# Design review: a nanobody against a DsrE family protein

The target is a DsrE family protein from Bacillota.

Target sequence: MSNKVLIIIATGEKEKALTGFFFAINSLKNEWFESVKVVLMGPSENLMANNQELQELTSDIFKYESPFACRFIAENNGLSENLVGQGYEVEYVGPIIATFIKAGYLPMVY

Starting nanobody, the binder: QVQLVESGGGLVQAGGSLRLSCAASRRTPDTIFIAWFRQAPGKEREFVAKINDFSDSTTYGDSVKGRFTISRDNAEYLVYLQMDSLKPEDTAVYYCAALSGGSIYRPRSRGRYWGQGTQVTVSS

Predicted complex (target, then binder):
Amino acid sequence: MSNKVLIIIATGEKEKALTGFFFAINSLKNEWFESVKVVLMGPSENLMANNQELQELTSDIFKYESPFACRFIAENNGLSENLVGQGYEVEYVGPIIATFIKAGYLPMVY
Amino acid sequence: QVQLVESGGGLVQAGGSLRLSCAASRRTPDTIFIAWFRQAPGKEREFVAKINDFSDSTTYGDSVKGRFTISRDNAEYLVYLQMDSLKPEDTAVYYCAALSGGSIYRPRSRGRYWGQGTQVTVSS
């Protein structure tokens, strides 16, 4: 049974994105798993770049784990500087997601 | 366990250059970056530079930006840290490490994926 979780937040919907972030934050804070990784991929990148309330509500994540954000989407939408400034690892995430899954991380998609 | 081997340290005058090497052929399946850290006596371990395993994307710590360059030889599984314009403040033991992400903020990651380190001493 995997003890490692990969949380992919793709949604543009505020409440669903918050649910994914809060699960990640609580999982990290309470050490529910051996490892928790977070990847933003899709509309969630624009959501987190442009919504100050969401930025504030989720900022605790950076105390535990810097999330990845997809470079392709961030660059195409002009979000890279903003997301890097918040603390995101802006990288091409396809190989990263594949690496985590091959390493036994259980994916959860929001 | 990850095993990484650093080399290339030494004594150099301020303003000089050194190149460190990291033999990175052994790493965990979830490795995303190879990174350099340093630790001066009495100080906490400090992030220096990292390189993405997949895209050659690089990131540098503010204190070394513009002076240090990280690079990789994929065929030889070597990661280099070119250090130019060295200052006495760069004096430290330099470690390479395999990272799966933002683990630089989680000290529970143990040194079993750290090398022994290589000493760099910069004289004034």
């Amino acid at each position: 049974m995997s003890n490692k979780v990969l949380i992919i937040i793709a949604t543009g919907e505020k409440e669903k994105a918050l649910t994914g972030f809060f699960f990640a934050i609580n999982s990290l804070k309470n050490e529910w798993f051996e490892s928790v990784k977070v990847v933003l991929m899709g509309p969630s990148e624009n959501l987190m770049a442009n919504n100050q309330e969401l930025q504030e509500l989720t900022s605790d994540i950076f105390k535990y784990e810097s999330p990845f954000a997809c470079r392709f989407i961030a660059e195409n939408n002009g979000l890279s500087e903003n997301l890097v400034g918040q603390g995101y690892e802006v990288e091409y995430v396809g190989p990263i997601i594949a690496t985590f899954i091959k390493a036994g991380y259980l994916p959860m998609v929001y | 366990q990850v095993q990484l081997v650093e080399s290339g340290g030494g004594l150099v005058q301020a303003g000089g250059s050194l190149r460190l090497s990291c033999a990175a052929s052994r790493r965990t399946p979830d490795t995303i970056f190879i990174a350099w850290f340093r630790q001066a006596p009495g100080k906490e371990r400090e992030f220096v530079a990292k390189i993405n395993d997949f895209s050659d994307s690089t990131t540098y710590g503010d204190s070394v930006k513009g002076r240090f360059t990280i690079s990789r030889d994929n065929a030889e599984y070597l990661v280099y840290l070119q250090m130019d314009s060295l200052k006495p403040e760069d004096t430290a033991v330099y470690y390479c490490a395999a990272l799966s992400g933002g683990s630089i903020y989680r000290p529970r990651s143990r040194g079993r994926y750290w090398g022994q380190g290589t000493q760099v001493t910069v004289s004034s």

Residues are numbered sequentially along each chain. Every structure and binding effect described here is computed, and however plausible it looks, none has been measured.

## CDR2 and the CDR3 loop near Lys37 and Glu65

Round 1 combines S55A in CDR2 with G101F in CDR3. In the starting design, the binder's Ser55 has no steady contact with the target, while Gly101 only brushes the target's Lys37, Glu65 and Phe68. On this prediction, S55A with G101F would make binding much weaker, so the starting design remains the working design. The model cannot place either new residue reliably, which leaves no new contacts to read. A likely reason is size: phenylalanine is far bulkier than the glycine it replaces. The pair was not separated, however.

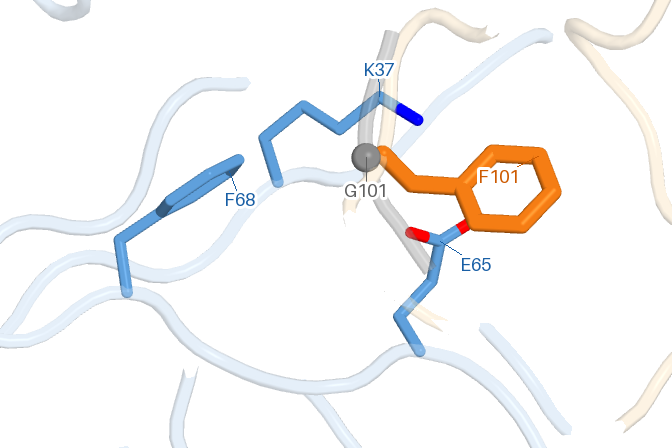
G101F on the binder beside target residues Lys37, Glu65 and Phe68, with the old side chain in gray, the new one in orange and the target's residues in blue. In every panel, a dashed line is a polar contact in that particular model; the text follows the consensus of the predictions, so the two can differ.

Round 2 pairs two more CDR3 substitutions, G102H and Y105S. The binder's Gly102 lies lightly against the target's Glu65 and Ser66, and its Tyr105 has no lasting contact. Scoring G102H with Y105S suggests roughly unchanged binding to the target, and the working design stays. His102 forms a hydrogen bond with Ser66, backbone to backbone, and Ser105 grazes Lys63. Elsewhere, the binder's Ser57 loses its hydrogen bond to Arg71, and Arg108 no longer packs against Glu31. The gain and the losses may simply offset each other.

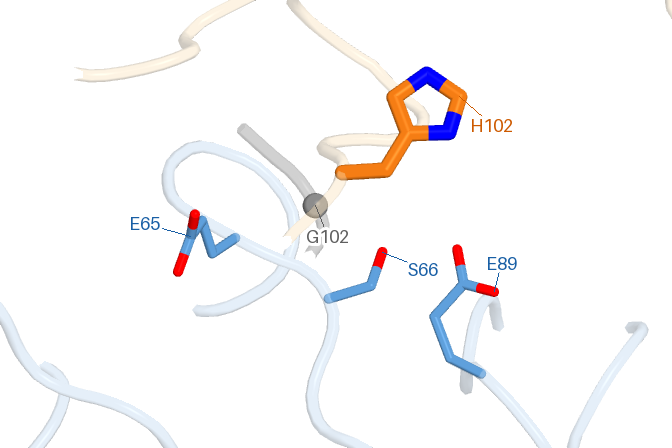
G102H on the binder, with target residues Glu65, Ser66 and Glu89.

Round 3 makes one substitution, F54L, in CDR2. The binder's Phe54 sits against the target's Pro95 and Thr99, on a largely nonpolar patch. For the F54L variant, the predicted strength of binding persists at about the same level, and the working design is kept. Leu54 still covers Pro95 and now touches Ile96 instead of Thr99, while Arg108 loses its packing on Glu31. Leucine is also greasy, which probably lets it stand in for the aromatic ring.

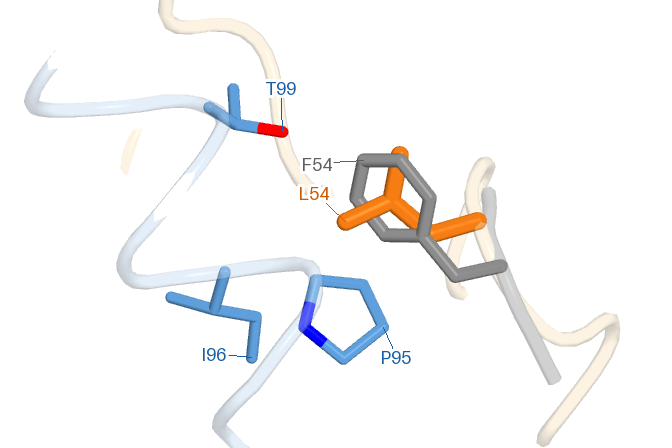
F54L on the binder, with target residues Pro95, Ile96 and Thr99.

## CDR1 on the helix, CDR3 at Lys37 and Glu31

Round 4 joins P29F in CDR1 to R108T in CDR3. The binder's Pro29 rests on the target's Ala103, and its Arg108 packs on Glu31 and forms a salt bridge with it. On this prediction, P29F with R108T would make binding weaker, so the working design does not change. Phe29 still rests on Ala103, but Thr108 has no steady contact. Threonine carries no charge to pair with Glu31, which may contribute, though the larger side chain at 29 could equally be at fault.

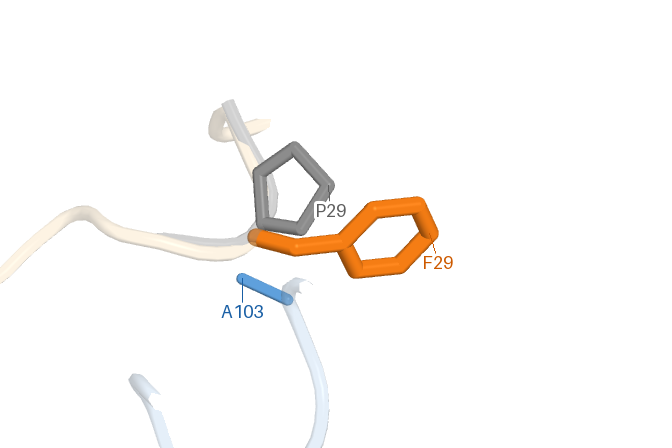
P29F on the binder, with target residue Ala103.

Round 5 tries F33H in CDR1 with S100V in CDR3. The binder's Phe33 packs against the target's Phe68 and Glu91. Its Ser100 bonds to Lys37 twice, through its backbone and through its side chain. Scoring F33H with S100V suggests far poorer binding to the target, and the working design stands. No trustworthy placement emerges for His33 or Val100. Valine's side chain cannot form hydrogen bonds, and histidine is more polar than the phenylalanine it replaces, so either change could plausibly hurt.

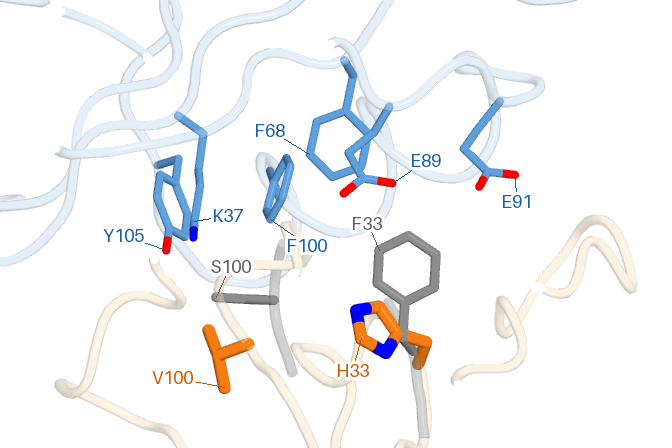
F33H and S100V, with the variant laid onto the earlier design's pose, near target residues Lys37, Phe68, Glu89, Glu91, Phe100 and Tyr105.

## Ser57 on the charged strand, and the CDR3 flank

Round 6 combines S57T in CDR2 with G102L in CDR3. The binder's Ser57 hydrogen-bonds to both Arg71 and Glu91 of the target, and Gly102 lies loosely by Glu65 and Ser66. For the S57T and G102L variant, the predicted strength of binding shrinks, leaving the working design in place. Thr57 keeps Arg71 but loses Glu91. Leu102 gains backbone hydrogen bonds to Ser66, and Arg108 gives up its packing on Glu31. The lost bond to Glu91 is a reasonable suspect, but leucine at 102 was not tested apart from it.

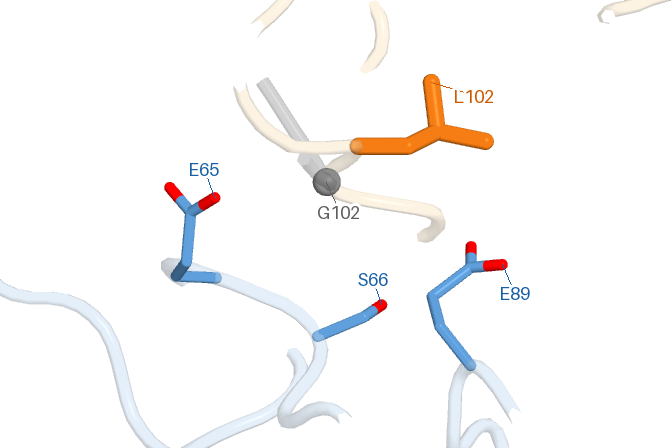
G102L on the binder, with target residues Glu65, Ser66 and Glu89.

Round 7 isolates position 108 with R108K. In the working design, the binder's Arg108 packs on the target's Glu31 and pairs with its charge. On this prediction, R108K would make binding no different, or nearly so, and the working design is retained. Lys108 keeps the positive charge yet makes no steady contact. The link to Glu31 therefore seems dispensable, perhaps because it contributes little to begin with. That shifts some suspicion in round 4 towards P29F, without settling it, since threonine is not lysine.

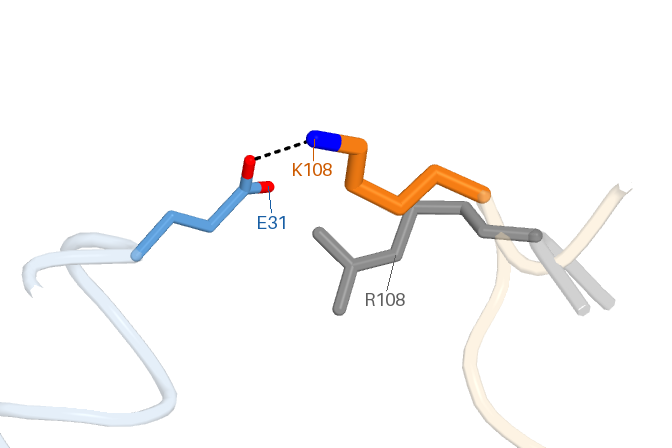
R108K on the binder, with target residue Glu31.

## CDR1 at Tyr105, CDR3 at Lys37

Round 8 changes two CDR1 neighbors, D30L and T31I. The binder's Asp30 packs on the target's Phe100 and Tyr105 and hydrogen-bonds to Tyr105; Thr31 only skims Thr99. Scoring D30L with T31I suggests far poorer binding to the target, so the working design carries on. The model is unsure where Leu30 and Ile31 would sit. Leucine's side chain cannot replace aspartate's hydrogen bond, which probably matters here, although T31I may share the blame.

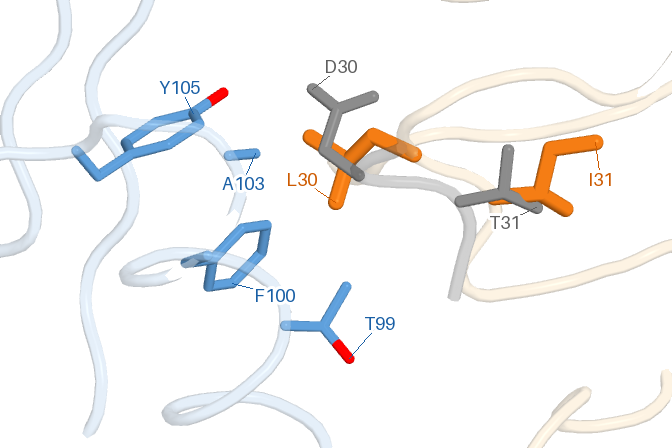
D30L and T31I on the binder, with target residues Thr99, Phe100, Ala103 and Tyr105.

Round 9 pairs S55K in CDR2 with S100R in CDR3. The binder's Ser55 has no steady partner on the target, whereas Ser100 holds Lys37 through both backbone and side chain. For the S55K and S100R variant, the predicted strength of binding shrinks severely, and the working design remains. Neither new side chain has a dependable position. Placing arginine's positive charge beside Lys37 would be expected to cause repulsion, but the effect of S55K is not known separately.

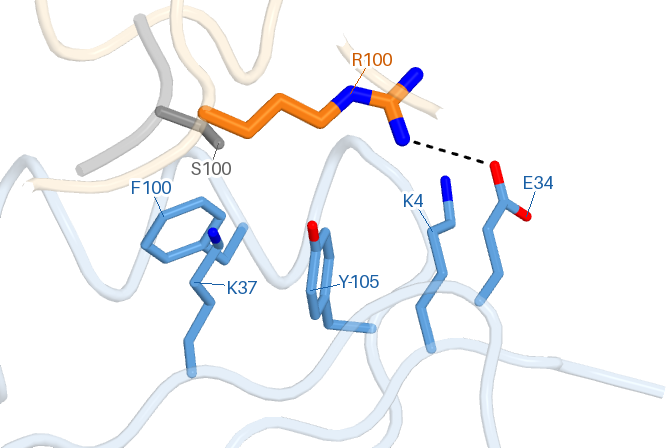
S100R on the binder, with target residues Lys4, Glu34, Lys37, Phe100 and Tyr105.

## CDR2 against Arg71, Glu89 and Glu91

Round 10 sets S57Y alongside R108K. The binder's Ser57 hydrogen-bonds to the target's Arg71 and Glu91, and Arg108 pairs with Glu31. On this prediction, S57Y with R108K would make binding weaker, and the working design is unchanged. Tyr57 packs on Arg71 but forms neither of serine's hydrogen bonds, and Lys108 again has no steady contact. Because R108K alone is predicted to be nearly neutral, the larger side chain at 57 is the likelier cause.

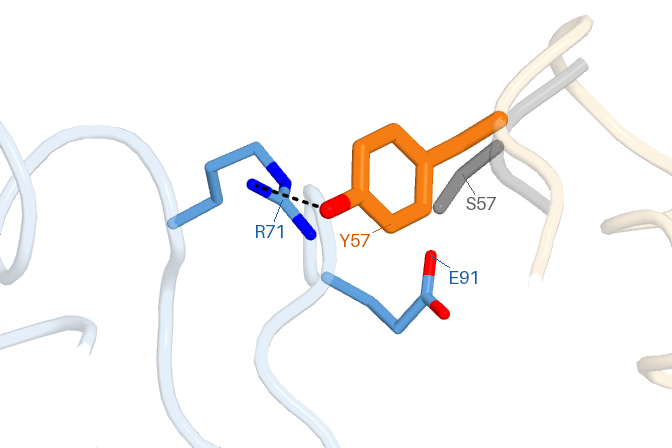
S57Y on the binder, with target residues Arg71 and Glu91.

Round 11 replaces two polar CDR2 residues, with K50A and N52L. The binder's Lys50 forms a salt bridge with the target's Glu89, and Asn52 hydrogen-bonds to Glu91. Scoring K50A with N52L suggests poorer binding to the target, so the working design holds. Ala50 touches nothing steadily, and Leu52 merely packs on Glu91. Phe54 trades Thr99 for Ile96, Ser57 loses Arg71, and Arg108 loses its packing on Glu31. The likely reason is that two acidic target residues lose their charged and polar partners, though the share due to each substitution is unknown.

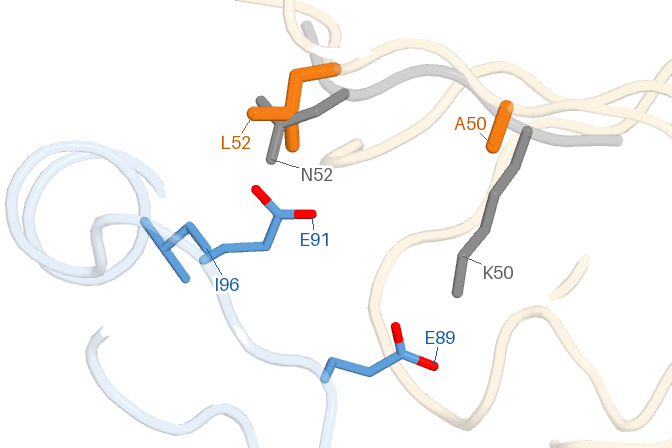
K50A and N52L on the binder, with target residues Glu89, Glu91 and Ile96.

## The edge of CDR1 and the far side of CDR3

Round 12 makes the single substitution T28P, at the edge of CDR1. The binder's Thr28 has no steady contact with the target. For the T28P variant, the predicted strength of binding grows, and T28P enters the working design. Pro28 does not touch the target either, and the interface even loses Ser57's bond to Arg71 and Arg108's packing on Glu31. The contacts do not explain the gain; proline's rigidity may steady the loop, but that is a guess.

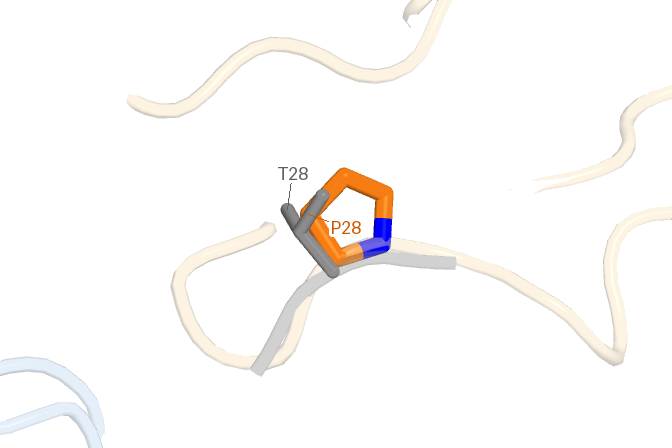
T28P on the binder, where no target residue is close enough to be drawn.

Round 13 tests Y105F in CDR3. The binder's Tyr105 makes no steady contact with the target. On this prediction, Y105F would make binding no different, give or take a little, and the working design keeps its tyrosine. Phe105 is equally detached, while Arg106 gains packing on Tyr64 and Arg108 gains a salt bridge with Glu31. Those additions bring no clear predicted benefit, and the contacts do not say why.

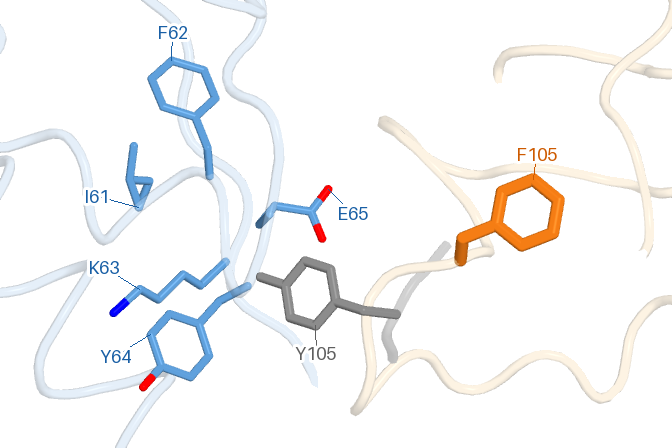
Y105F on the binder, with target residues Ile61, Phe62, Lys63, Tyr64 and Glu65.

Round 14 combines S100N and R112A, both in CDR3. The binder's Ser100 hydrogen-bonds to the target's Lys37, while Arg112 has no steady contact. Scoring S100N with R112A suggests better binding to the target, and both substitutions join the working design. Asn100 bonds to Lys37 through backbone and side chain, packs on it, and adds a side-chain hydrogen bond to Tyr105. Ala112 touches nothing steadily. Asparagine's longer polar side chain probably helps it serve both partners, but R112A was never tested alone.

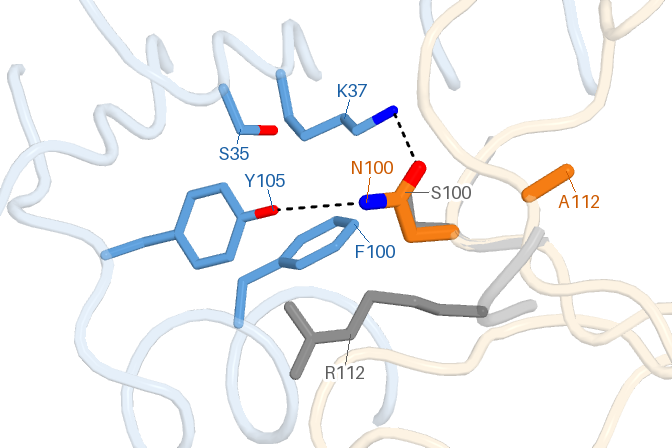
S100N and R112A on the binder, with target residues Ser35, Lys37, Phe100 and Tyr105.

Round 15 returns to position 105 with Y105T. The binder's Tyr105 still lacks a steady target contact. For the Y105T variant, the predicted strength of binding persists, near enough, and the working design stays put. Thr105 makes no steady contact either, so a much smaller side chain probably costs little because nothing on the target depends on it.

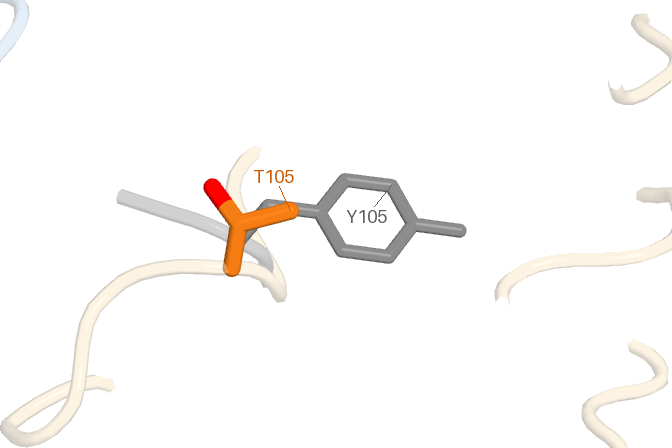
Y105T on the binder, where no target residue is close enough to be drawn.

Round 16 substitutes R106Y in CDR3. The binder's Arg106 now packs on the target's Phe62 and hydrogen-bonds to Ser66. On this prediction, R106Y would make binding about the same, and the working design keeps arginine. Tyr106 packs on Lys63 instead. An aromatic ring can lie well against a lysine side chain, which may make up for the contacts lost.

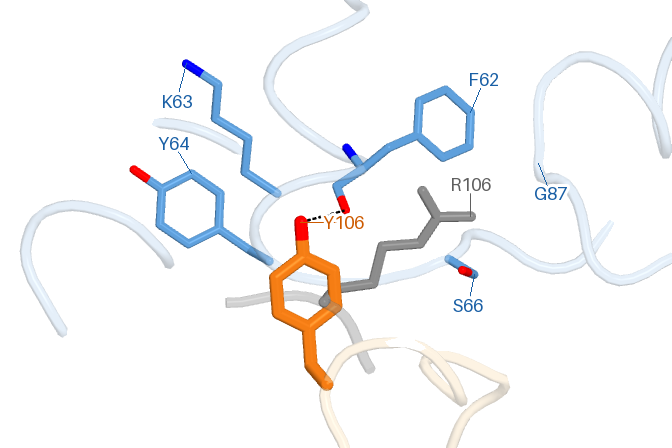
R106Y on the binder, with target residues Phe62, Lys63, Tyr64, Ser66 and Gly87.

Round 17 tests position 30 alone, with D30M. The binder's Asp30 packs on the target's Phe100 and Tyr105 and hydrogen-bonds to Tyr105. Scoring D30M suggests far poorer binding to the target, so the working design keeps aspartate. Met30 moves its packing to Ala103. Phe33 gains Glu89 and Ser57 regains Arg71, but Phe54 loses Thr99 and Asn100 loses its packing on Lys37. Methionine cannot replace aspartate's side-chain hydrogen bond, the probable core of the loss.

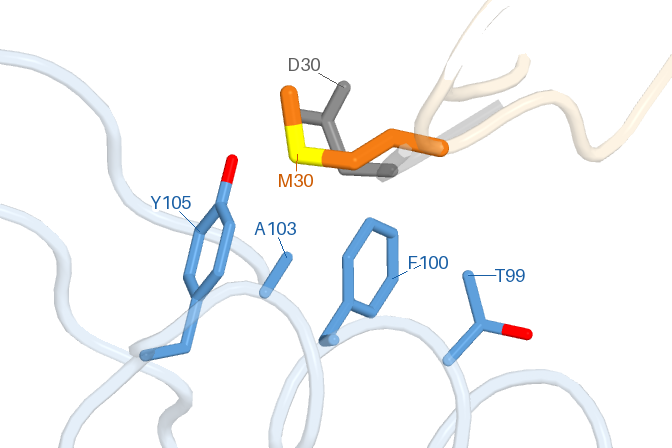
D30M on the binder, with target residues Thr99, Phe100, Ala103 and Tyr105.

The best design overall is the one from round 14, carrying T28P, S100N and R112A, with stronger predicted binding than the start.

Final design: QVQLVESGGGLVQAGGSLRLSCAASRRPPDTIFIAWFRQAPGKEREFVAKINDFSDSTTYGDSVKGRFTISRDNAEYLVYLQMDSLKPEDTAVYYCAALNGGSIYRPRSRGAYWGQGTQVTVSS

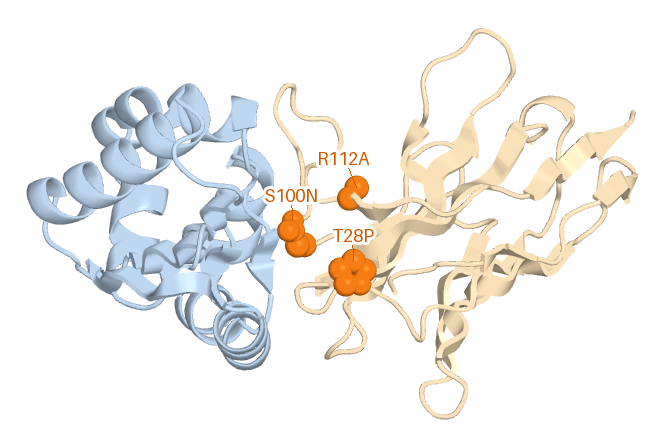
The whole final complex, with the target in pale blue, the binder in pale orange, and the side chains that differ from the start as orange spheres.

## What this target wants from a binder

The predictions favor a polar, hydrogen-bonding residue at binder position 30, facing the target's Tyr105. Aspartate fits, methionine alone is costly, and leucine fails alongside T31I. At position 100, they favor a compact polar side chain that can bond to Lys37. Asparagine looks best, with R112A's share unresolved; valine and arginine both appear in much weaker pairs.

In CDR2, Lys50 and Asn52 answer the acidic Glu89 and Glu91, and losing both together is unfavorable. Serine suits position 57, where its bond to Glu91 seems to matter more than the one to Arg71, which the better designs do without. Position 54 needs a greasy side chain over Pro95, and phenylalanine or leucine will do. Phe33 and Ile32 cover the nonpolar ground around Phe68, but Ile32 is untested and Phe33 was changed only in a pair.

Positions 105 and 106 tolerate variety, and lysine can replace arginine at 108. The patterns to avoid are greasy residues in place of Asp30, added positive charge near Lys37, and, more tentatively, bulk at 57 or 101. Proline at 28 is worth keeping, even though its predicted benefit has no visible contact behind it.